A phenylalanine on a strand of the target, an HNH nuclease domain-containing protein, sits beside a proline-bearing loop, at a site that mixes greasy side chains with acidic ones. Facing it is a 72-residue minibinder with a long opening loop and two helices.

The target sequence: MTVKIQRKIKWINDCNCEVDESLLTKASLWKSKKPMTSIKHIYKYGNYAAVTIDGVKTHVHRLLMEYEVLNDIPREFCIHHLDGNKMNDSIDNLAIMVAGAHNSHHMKGHVVTDKQAEMTVKANRQRKGIKIRRTVKIPLDELKKFLKDGKSINWISHHYECDWGTIKRRIIENPELLGEE

The starting binder: QLSFEQFISNDGGPSAKYYEELLRELRRVLAAMERAGASERNLRWARLSIEVVERRLARAREAEAEEAEENQ

Backbone model:
Amino acid sequence: MTVKIQRKIKWINDCNCEVDESLLTKASLWKSKKPMTSIKHIYKYGNYAAVTIDGVKTHVHRLLMEYEVLNDIPREFCIHHLDGNKMNDSIDNLAIMVAGAHNSHHMKGHVVTDKQAEMTVKANRQRKGIKIRRTVKIPLDELKKFLKDGKSINWISHHYECDWGTIKRRIIENPELLGEE
Amino acid sequence: QLSFEQFISNDGGPSAKYYEELLRELRRVLAAMERAGASERNLRWARLSIEVVERRLARAREAEAEEAEENQ
């Protein structure tokens, strides 16, 4: 009944990609809604490194960036490998960019970028149900008390009126909350 | 303009100069989105992409400053 998080995954790197395995573990634990195995593979899927999370093939670069921003990245934005090496998933090599802007060697400085931004605006005007969530302060001492009292992540997320994933990341990043000191 | 040739190698990742040029481009895109009346959701995401690169730049500058100090 007490919240418990598996913190170690042994990664077998079958595709020789560059990645911070500690970060990959945290992002994978954050994303997964099911218990994770203690040994997992990093493999090539298309032109990119991938892992399997809850039975779904997931590109490493997307998983890492979604963990950093705590949200699904919209289709109008893409993740770009800054050095052009699609197997270099070092977090410093990844950036979120407006789609089309990252294909910059075919675009002459300029007015074209403004038009791409305008096209992005038009594509998004028809979306609905999107909530803008306010910044939530979560005192770690208070969170620790709720966890010690046996409150679930779901209960805590409702208490702070925030996303379940926000609470989960705080627990993943702060092991002392579960008494691991 | 952004250029992949600005990466001399990927041993230490992109240079601070590369990130500075990327930030200029991302800020120009944000301004264009503002003029076009982009939704607050998309403006927030454009600002977030800038913040990510700002964090990358700060780390690159720190690493380059440490490297320069070691070579004294």
């Amino acid at each position: 009944m007490t919240v418990k998080i598996q913190r170690k995954i042994k990664w077998i790197n079958d595709c020789n990609c560059e990645v911070d395995e500690s970060l990959l573990t945290k992002a994978s634990l954050w994303k997964s809604k099911k218990p994770m195995t203690s040994i997992k593979h990093i493999y090539k899927y298309g032109n990119y490194a991938a892992v399997t999370i809850d039975g779904v093939k997931t590109h490493v670069h997307r998983l890492l960036m979604e963990y950093e921003v705590l949200n699904d990245i919209p289709r109008e934005f893409c993740i770009h490998h800054l050095d052009g090496n699609k197997m270099n998933d070092s977090i410093d090599n990844l950036a979120i960019m407006v789609a089309g802007a990252h294909n910059s060697h075919h675009m002459k400085g300029h007015v074209v970028t403004d038009k791409q931004a305008e096209m992005t605006v038009k594509a998004n005007r028809q979306r609905k149900g999107i909530k803008i969530r306010r910044t939530v302060k979560i005192p770690l001492d208070e969170l620790k008390k709720f966890l010690k009292d046996g409150k679930s992540i779901n209960w805590i997320s409702h208490h702070y009126e925030c996303d379940w994933g926000t609470i989960k990341r705080r627990i993943i990043e702060n092991p002392e909350l579960l008494g691991e000191e | 303009q952004l250029s992949f040739e600005q990466f001399i190698s990927n041993d230490g990742g992109p240079s601070a100069k590369y990130y500075e040029e990327l930030l200029r481009e991302l800020r120009r895109v944000l301004a264009a989105m503002e003029r076009a009346g982009a939704s607050e959701r998309n403006l927030r995401w454009a600002r977030l992409s800038i913040e990510v690169v700002e964090r990358r730049l700060a780390r690159a500058r720190e690493a380059e400053a440490e490297e320069a100090e070691e070579n004294q």

Every structure here, and every gain or loss of binding, is a computed prediction that no experiment has checked. At each step, a script mutates the current lead, meaning the best binder so far.

## Step 1: W45S

What happens when a large aromatic residue becomes serine? The binder's W45, on helix 2, lies against the target's V69, N71, D72, I73, P74 and F77.

W45S is predicted to weaken binding and is dropped. The variant has no reliably modelled position on the target, probably because serine cannot cover the broad patch that tryptophan does.

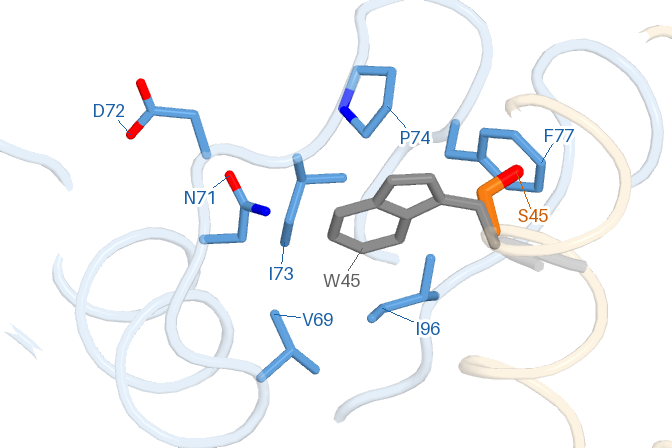
W45S laid onto the earlier pose, with the old side chain gray, the new one orange and target residues including V69, P74 and F77 blue. Only one of the repeated predictions is pictured each time, with dashes for its possible hydrogen bonds; the discussion ignores those that don't recur across predictions.

## Step 2: E40A

Does the binder need the charge at E40? This helix 2 glutamate has no lasting contact with the target, and E40A trims it to alanine.

The mutation is predicted to be tolerated, with binding about the same, so the current lead stays. Alanine finds no partner either, which fits a position outside the interface.

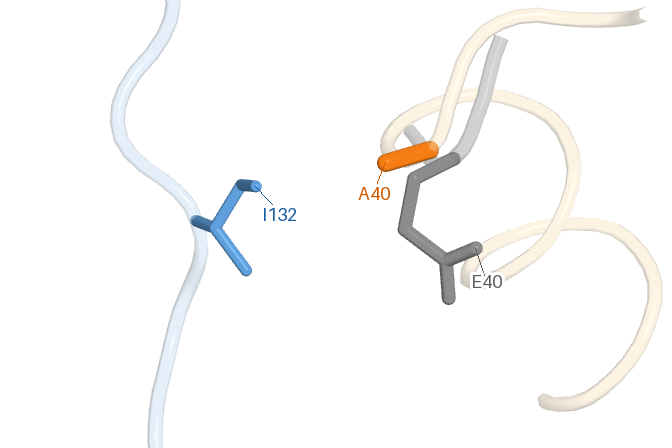
E40A, shown with the target's I132.

## Step 3: S49V

How does valine fare in place of serine next to a hydrophobic residue? The binder's S49, on helix 2, rests on the target's I96.

S49V is a poorer predicted binder and is set aside. Its placement is uncertain, but a branched side chain may be too bulky where the helix passes the target's strand.

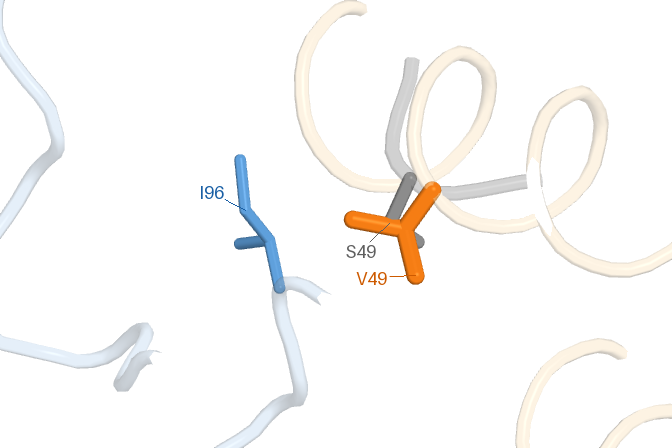
S49V beside the target's I96.

## Step 4: W45F and L48F

What do two phenylalanines do on helix 2? W45F shrinks the ring that spans the target's patch from V69 to F77, while L48F enlarges a leucine touching the target's V69.

The pair is computed to be unfavorable and is not kept. No convincing complex emerges. Lost coverage at 45 or crowding at 48 could be responsible.

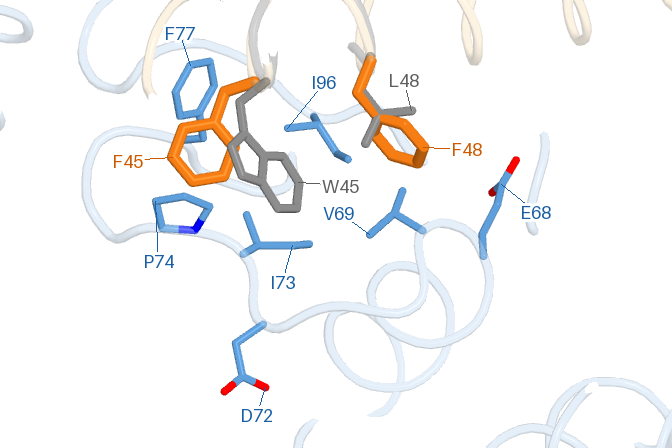
W45F and L48F laid onto the earlier pose, with target residues including V69, P74 and F77.

## Step 5: Q6K

Does a positive charge in the opening loop matter? Q6K replaces a glutamine that has no regular partner on the target.

This variant is predicted to bind better and becomes the current lead. The lysine makes no steady contact, though the binder's Q1 now meets the target's G109, and its A36 meets the target's V121. Any effect appears to be indirect.

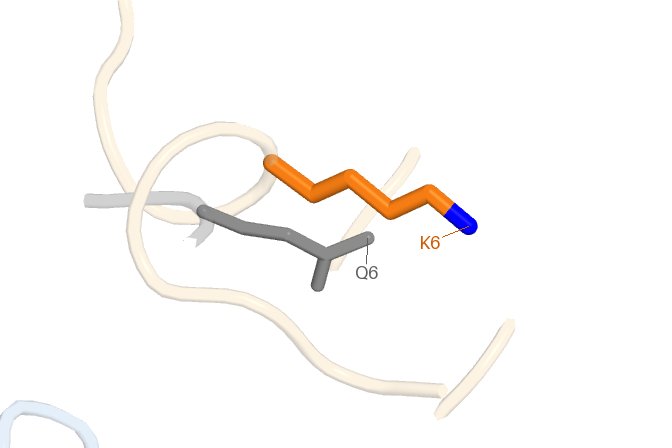
Q6K, with no target residue near enough to draw.

## Step 6: S49V and V52S

What if a serine and a valine trade places on helix 2? S49V alters the residue beside the target's I96, and V52S alters one lying against the target's M65 and E68.

The swap is predicted to weaken binding greatly and is discarded. It leaves no dependable pose to inspect. S49V alone costs less in the earlier background, suggesting that losing hydrophobic contact at 52 adds to the harm.

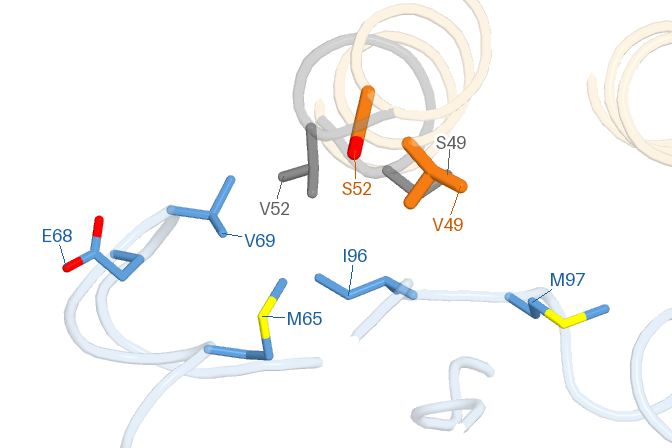
V52S and S49V, with target residues including M65, E68 and I96.

## Step 7: I8S and E40A

Can two residues with no steady target contact shift the outcome? I8S makes a loop position polar, and E40A again removes the helix 2 charge.

Together they are predicted to be advantageous, and both carry forward. Neither new residue engages the target. Elsewhere, the binder's L22 settles against the target's L82, while its Q1 leaves the target's G109. The earlier neutral result for E40A hints at a role for I8S, but the contacts offer no clear explanation.

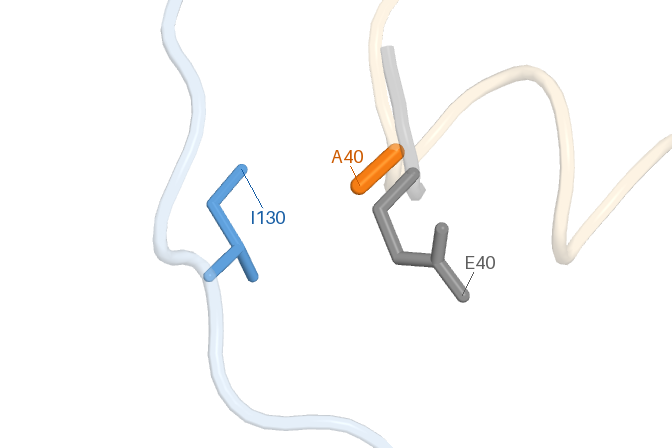
E40A, shown with the target's I130.

## Step 8: A36F

How does a large ring suit the end of helix 1? A36F replaces an alanine that only grazes the target's V121 and R125.

The variant is predicted to bind far worse, so alanine stays. The binder can no longer be placed with confidence. A likely reading is that alanine's light contact does not mean there is room for a ring.

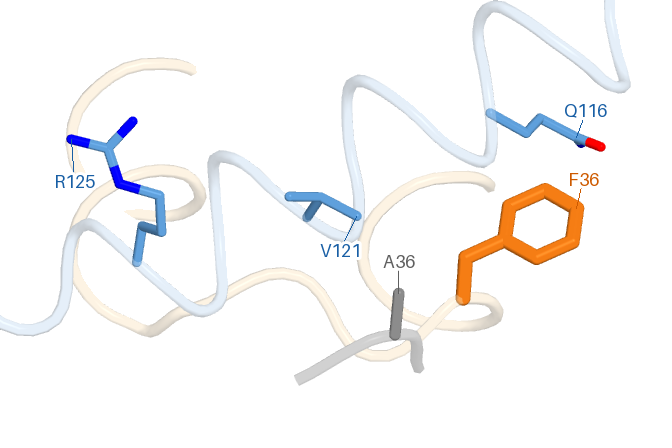
A36F, with the target's Q116, V121 and R125.

## Step 9: V52I

What difference does one extra carbon make? V52I lengthens the helix 2 valine that leans on the target's M65 and E68.

The mutation is predicted to strengthen binding and joins the current lead. Isoleucine keeps the same partners and plausibly fills the space between them more fully. It also suits a helix better than valine does.

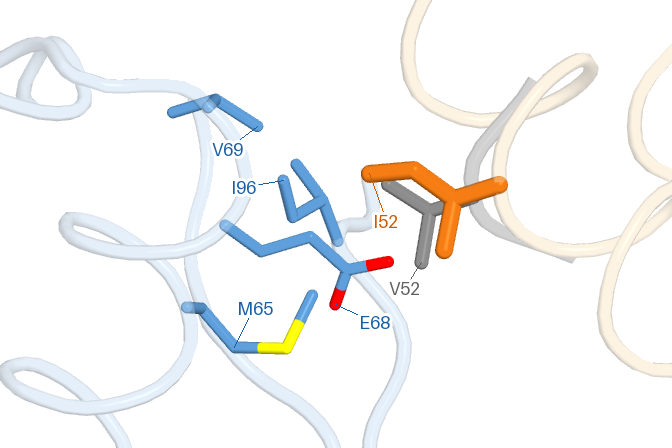
V52I among the target's M65, E68, V69 and I96.

## Step 10: P14R and E25R

What comes of adding two arginines? P14R replaces a loop proline touching the target's D92, and E25R reverses the charge of a helix 1 residue resting on the target's V111.

The combination is computed to be strongly unfavorable and goes no further. There is no trustworthy bound arrangement. Proline may help shape the loop, or the charge reversal may be costly, and this step cannot separate the two.

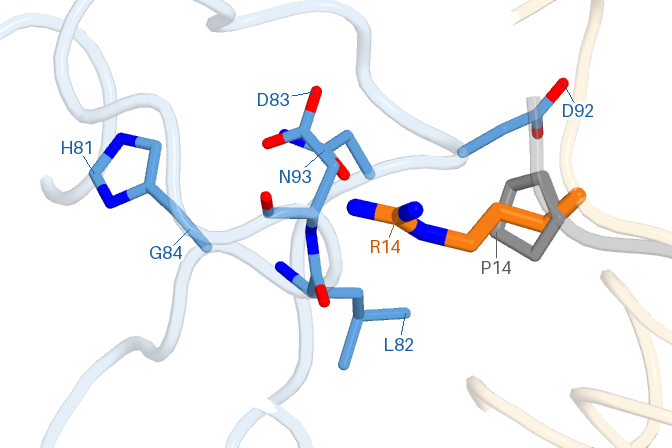
P14R laid onto the earlier pose, with target residues including L82, D83 and D92.

## Step 11: L2P, A46L and R56L

How do a proline and two leucines change things? L2P alters a loop residue brushing the target's G109, H110 and V111. On helix 2, A46L enlarges an alanine against the target's F77. R56L replaces an arginine that forms a salt bridge with the target's E68, hydrogen bonds to its backbone at I91 and L94, and lies along I91 and D92.

The result is a much poorer predicted binder, and all three are dropped. Its pose is unresolved. Leucine cannot make any of arginine's polar bonds, so R56L is a natural suspect, though the other mutations may contribute.

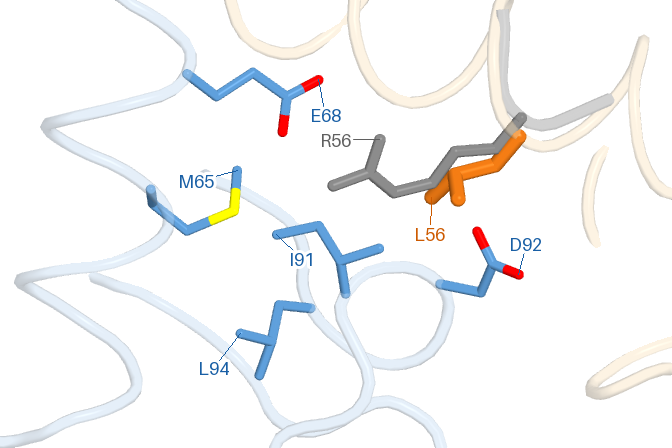
R56L laid onto the earlier pose, with target residues including E68, I91 and L94.

## Step 12: G13K and S49G

What if the loop loses a glycine and helix 2 gains one? G13K adds lysine at a position with no steady contact. S49G removes a side chain that, in the current lead, touches the target's I96 and hydrogen bonds to its backbone.

The pair is predicted to bind better, and both mutations are kept. The new K13 just reaches the target's D92, and G49 skims its I96. Glycine may let the helix sit closer, consistent with valine's poor showing, while lysine may be drawn to the aspartate. Neither is tested alone.

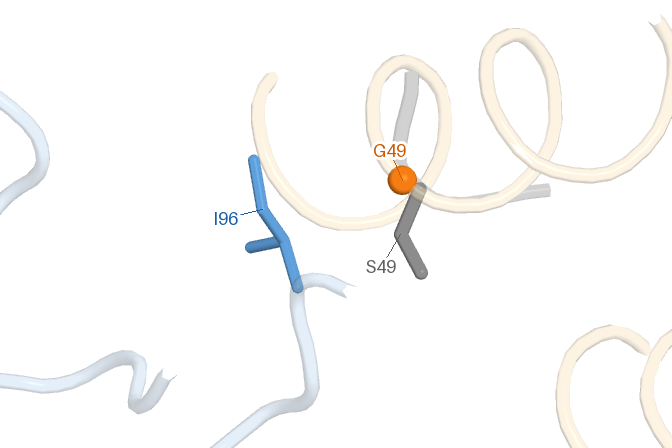
S49G beside the target's I96.

## Step 13: R41Y and A46L

Does the start of helix 2 suit more hydrophobic residues? R41Y replaces an arginine that pairs with the target's E76 and touches its P74, G129 and similarly charged R127. A46L again enlarges the alanine on the target's F77.

These mutations are predicted to be highly damaging, and the current lead stands. Tyrosine contacts the target's P74, G129 and I130, but the salt bridge is gone. Leucine only brushes the target's F77 and V98, and the binder's N42 loses its hold on F77. The lost charge pair and disturbed packing could both matter.

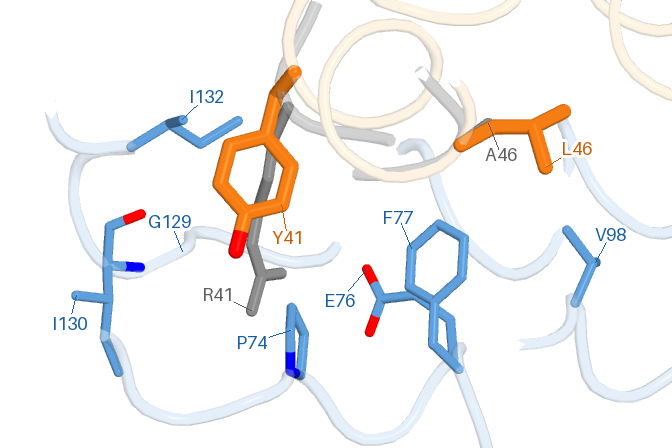
R41Y and A46L, with target residues including P74, E76, F77 and I130.

## Step 14: S3P, S9A and A60R

What do three mutations away from the interface do? S3P and S9A fall in the opening loop and A60R on helix 2, all at positions without steady target contact.

The trio is computed to be favorable and is adopted. The new residues find no lasting partners either, so contacts do not explain the gain.

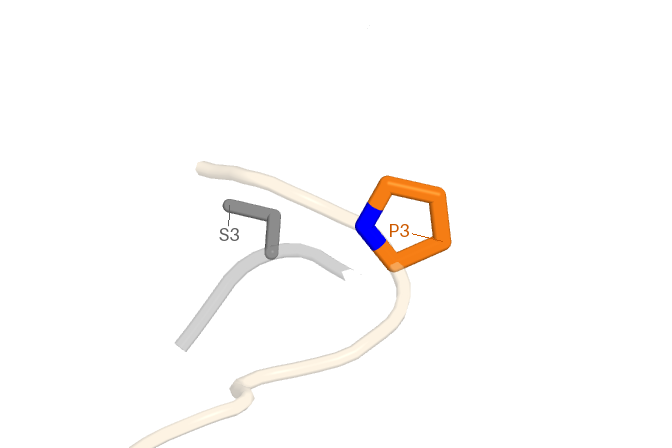
S3P, with the old binder laid onto the new pose and no target residue near enough to draw.

## Step 15: Y19L and A36L

How do two leucines fare on helix 1? Y19L replaces a tyrosine that hydrogen bonds to the target's backbone at D92, and A36L enlarges an alanine now resting on the target's E118.

This variant is predicted to bind worse and is not kept. L19 loses the hydrogen bond and scarcely reaches the target's L82, while L36 meets its A117 and E118. The binder's V29 and N42 also gain contacts, with the target's V98 and N124 respectively. The lost bond may outweigh these additions, or bulk at 36 may again be unwelcome.

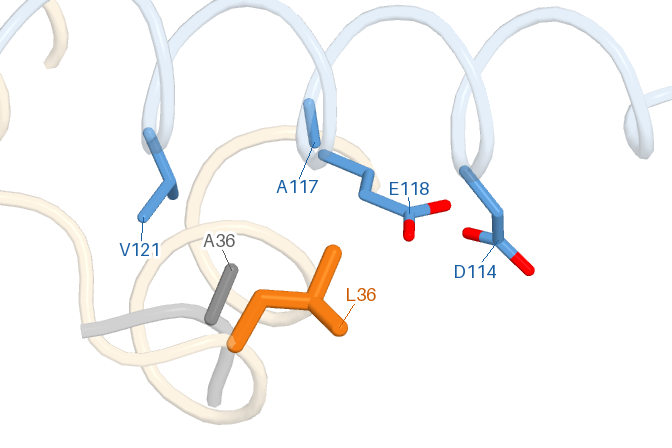
A36L, with the target's D114, A117, E118 and V121.

## What this target wants

The best design comes from step 14 and is predicted to bind far better than the start, with a confidently modelled interface. It carries S3P, Q6K, I8S, S9A, G13K, E40A, S49G, V52I and A60R.

Its sequence: QLPFEKFSANDGKPSAKYYEELLRELRRVLAAMERAGASARNLRWARLGIEIVERRLARRREAEAEEAEENQ

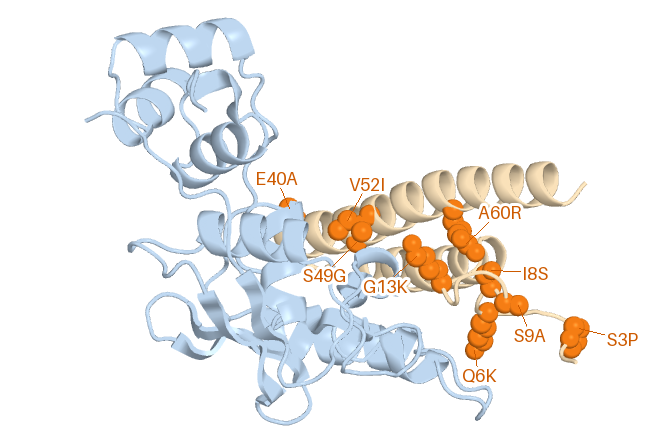
The final complex, with the target pale blue, the binder pale orange and side chains that differ from the start as orange spheres.

The predictions favor a closely fitted hydrophobic face on helix 2. That means tryptophan at 45 across the target's patch from V69 to F77, leucine at 48 on its V69, and isoleucine at 52 against its M65 and E68. Small residues complete the fit, with alanine at 46 and glycine at 49, plus alanine at 36 on helix 1.

Around that face, the favored design meets the target's acids with positive charges. The binder's R55 and R56 pair with the target's E68, R41 with E76, K13 with D92, and R28 and R35 with D114. The binder's Y19 and R56 also hydrogen bond to the target's backbone, while its F7, Y18 and L22 cover the target's L82. These roles rest on modelled contacts and, for some, combined mutations.

The predictions argue most directly against serine at 45, valine at 49 and phenylalanine at 36. More tentatively, they discourage enlarging A46, making 52 polar, or giving up the polar bonds of Y19, R41 and R56. Positions with little target contact, especially in the opening loop, are worth varying, since several predicted gains involve them.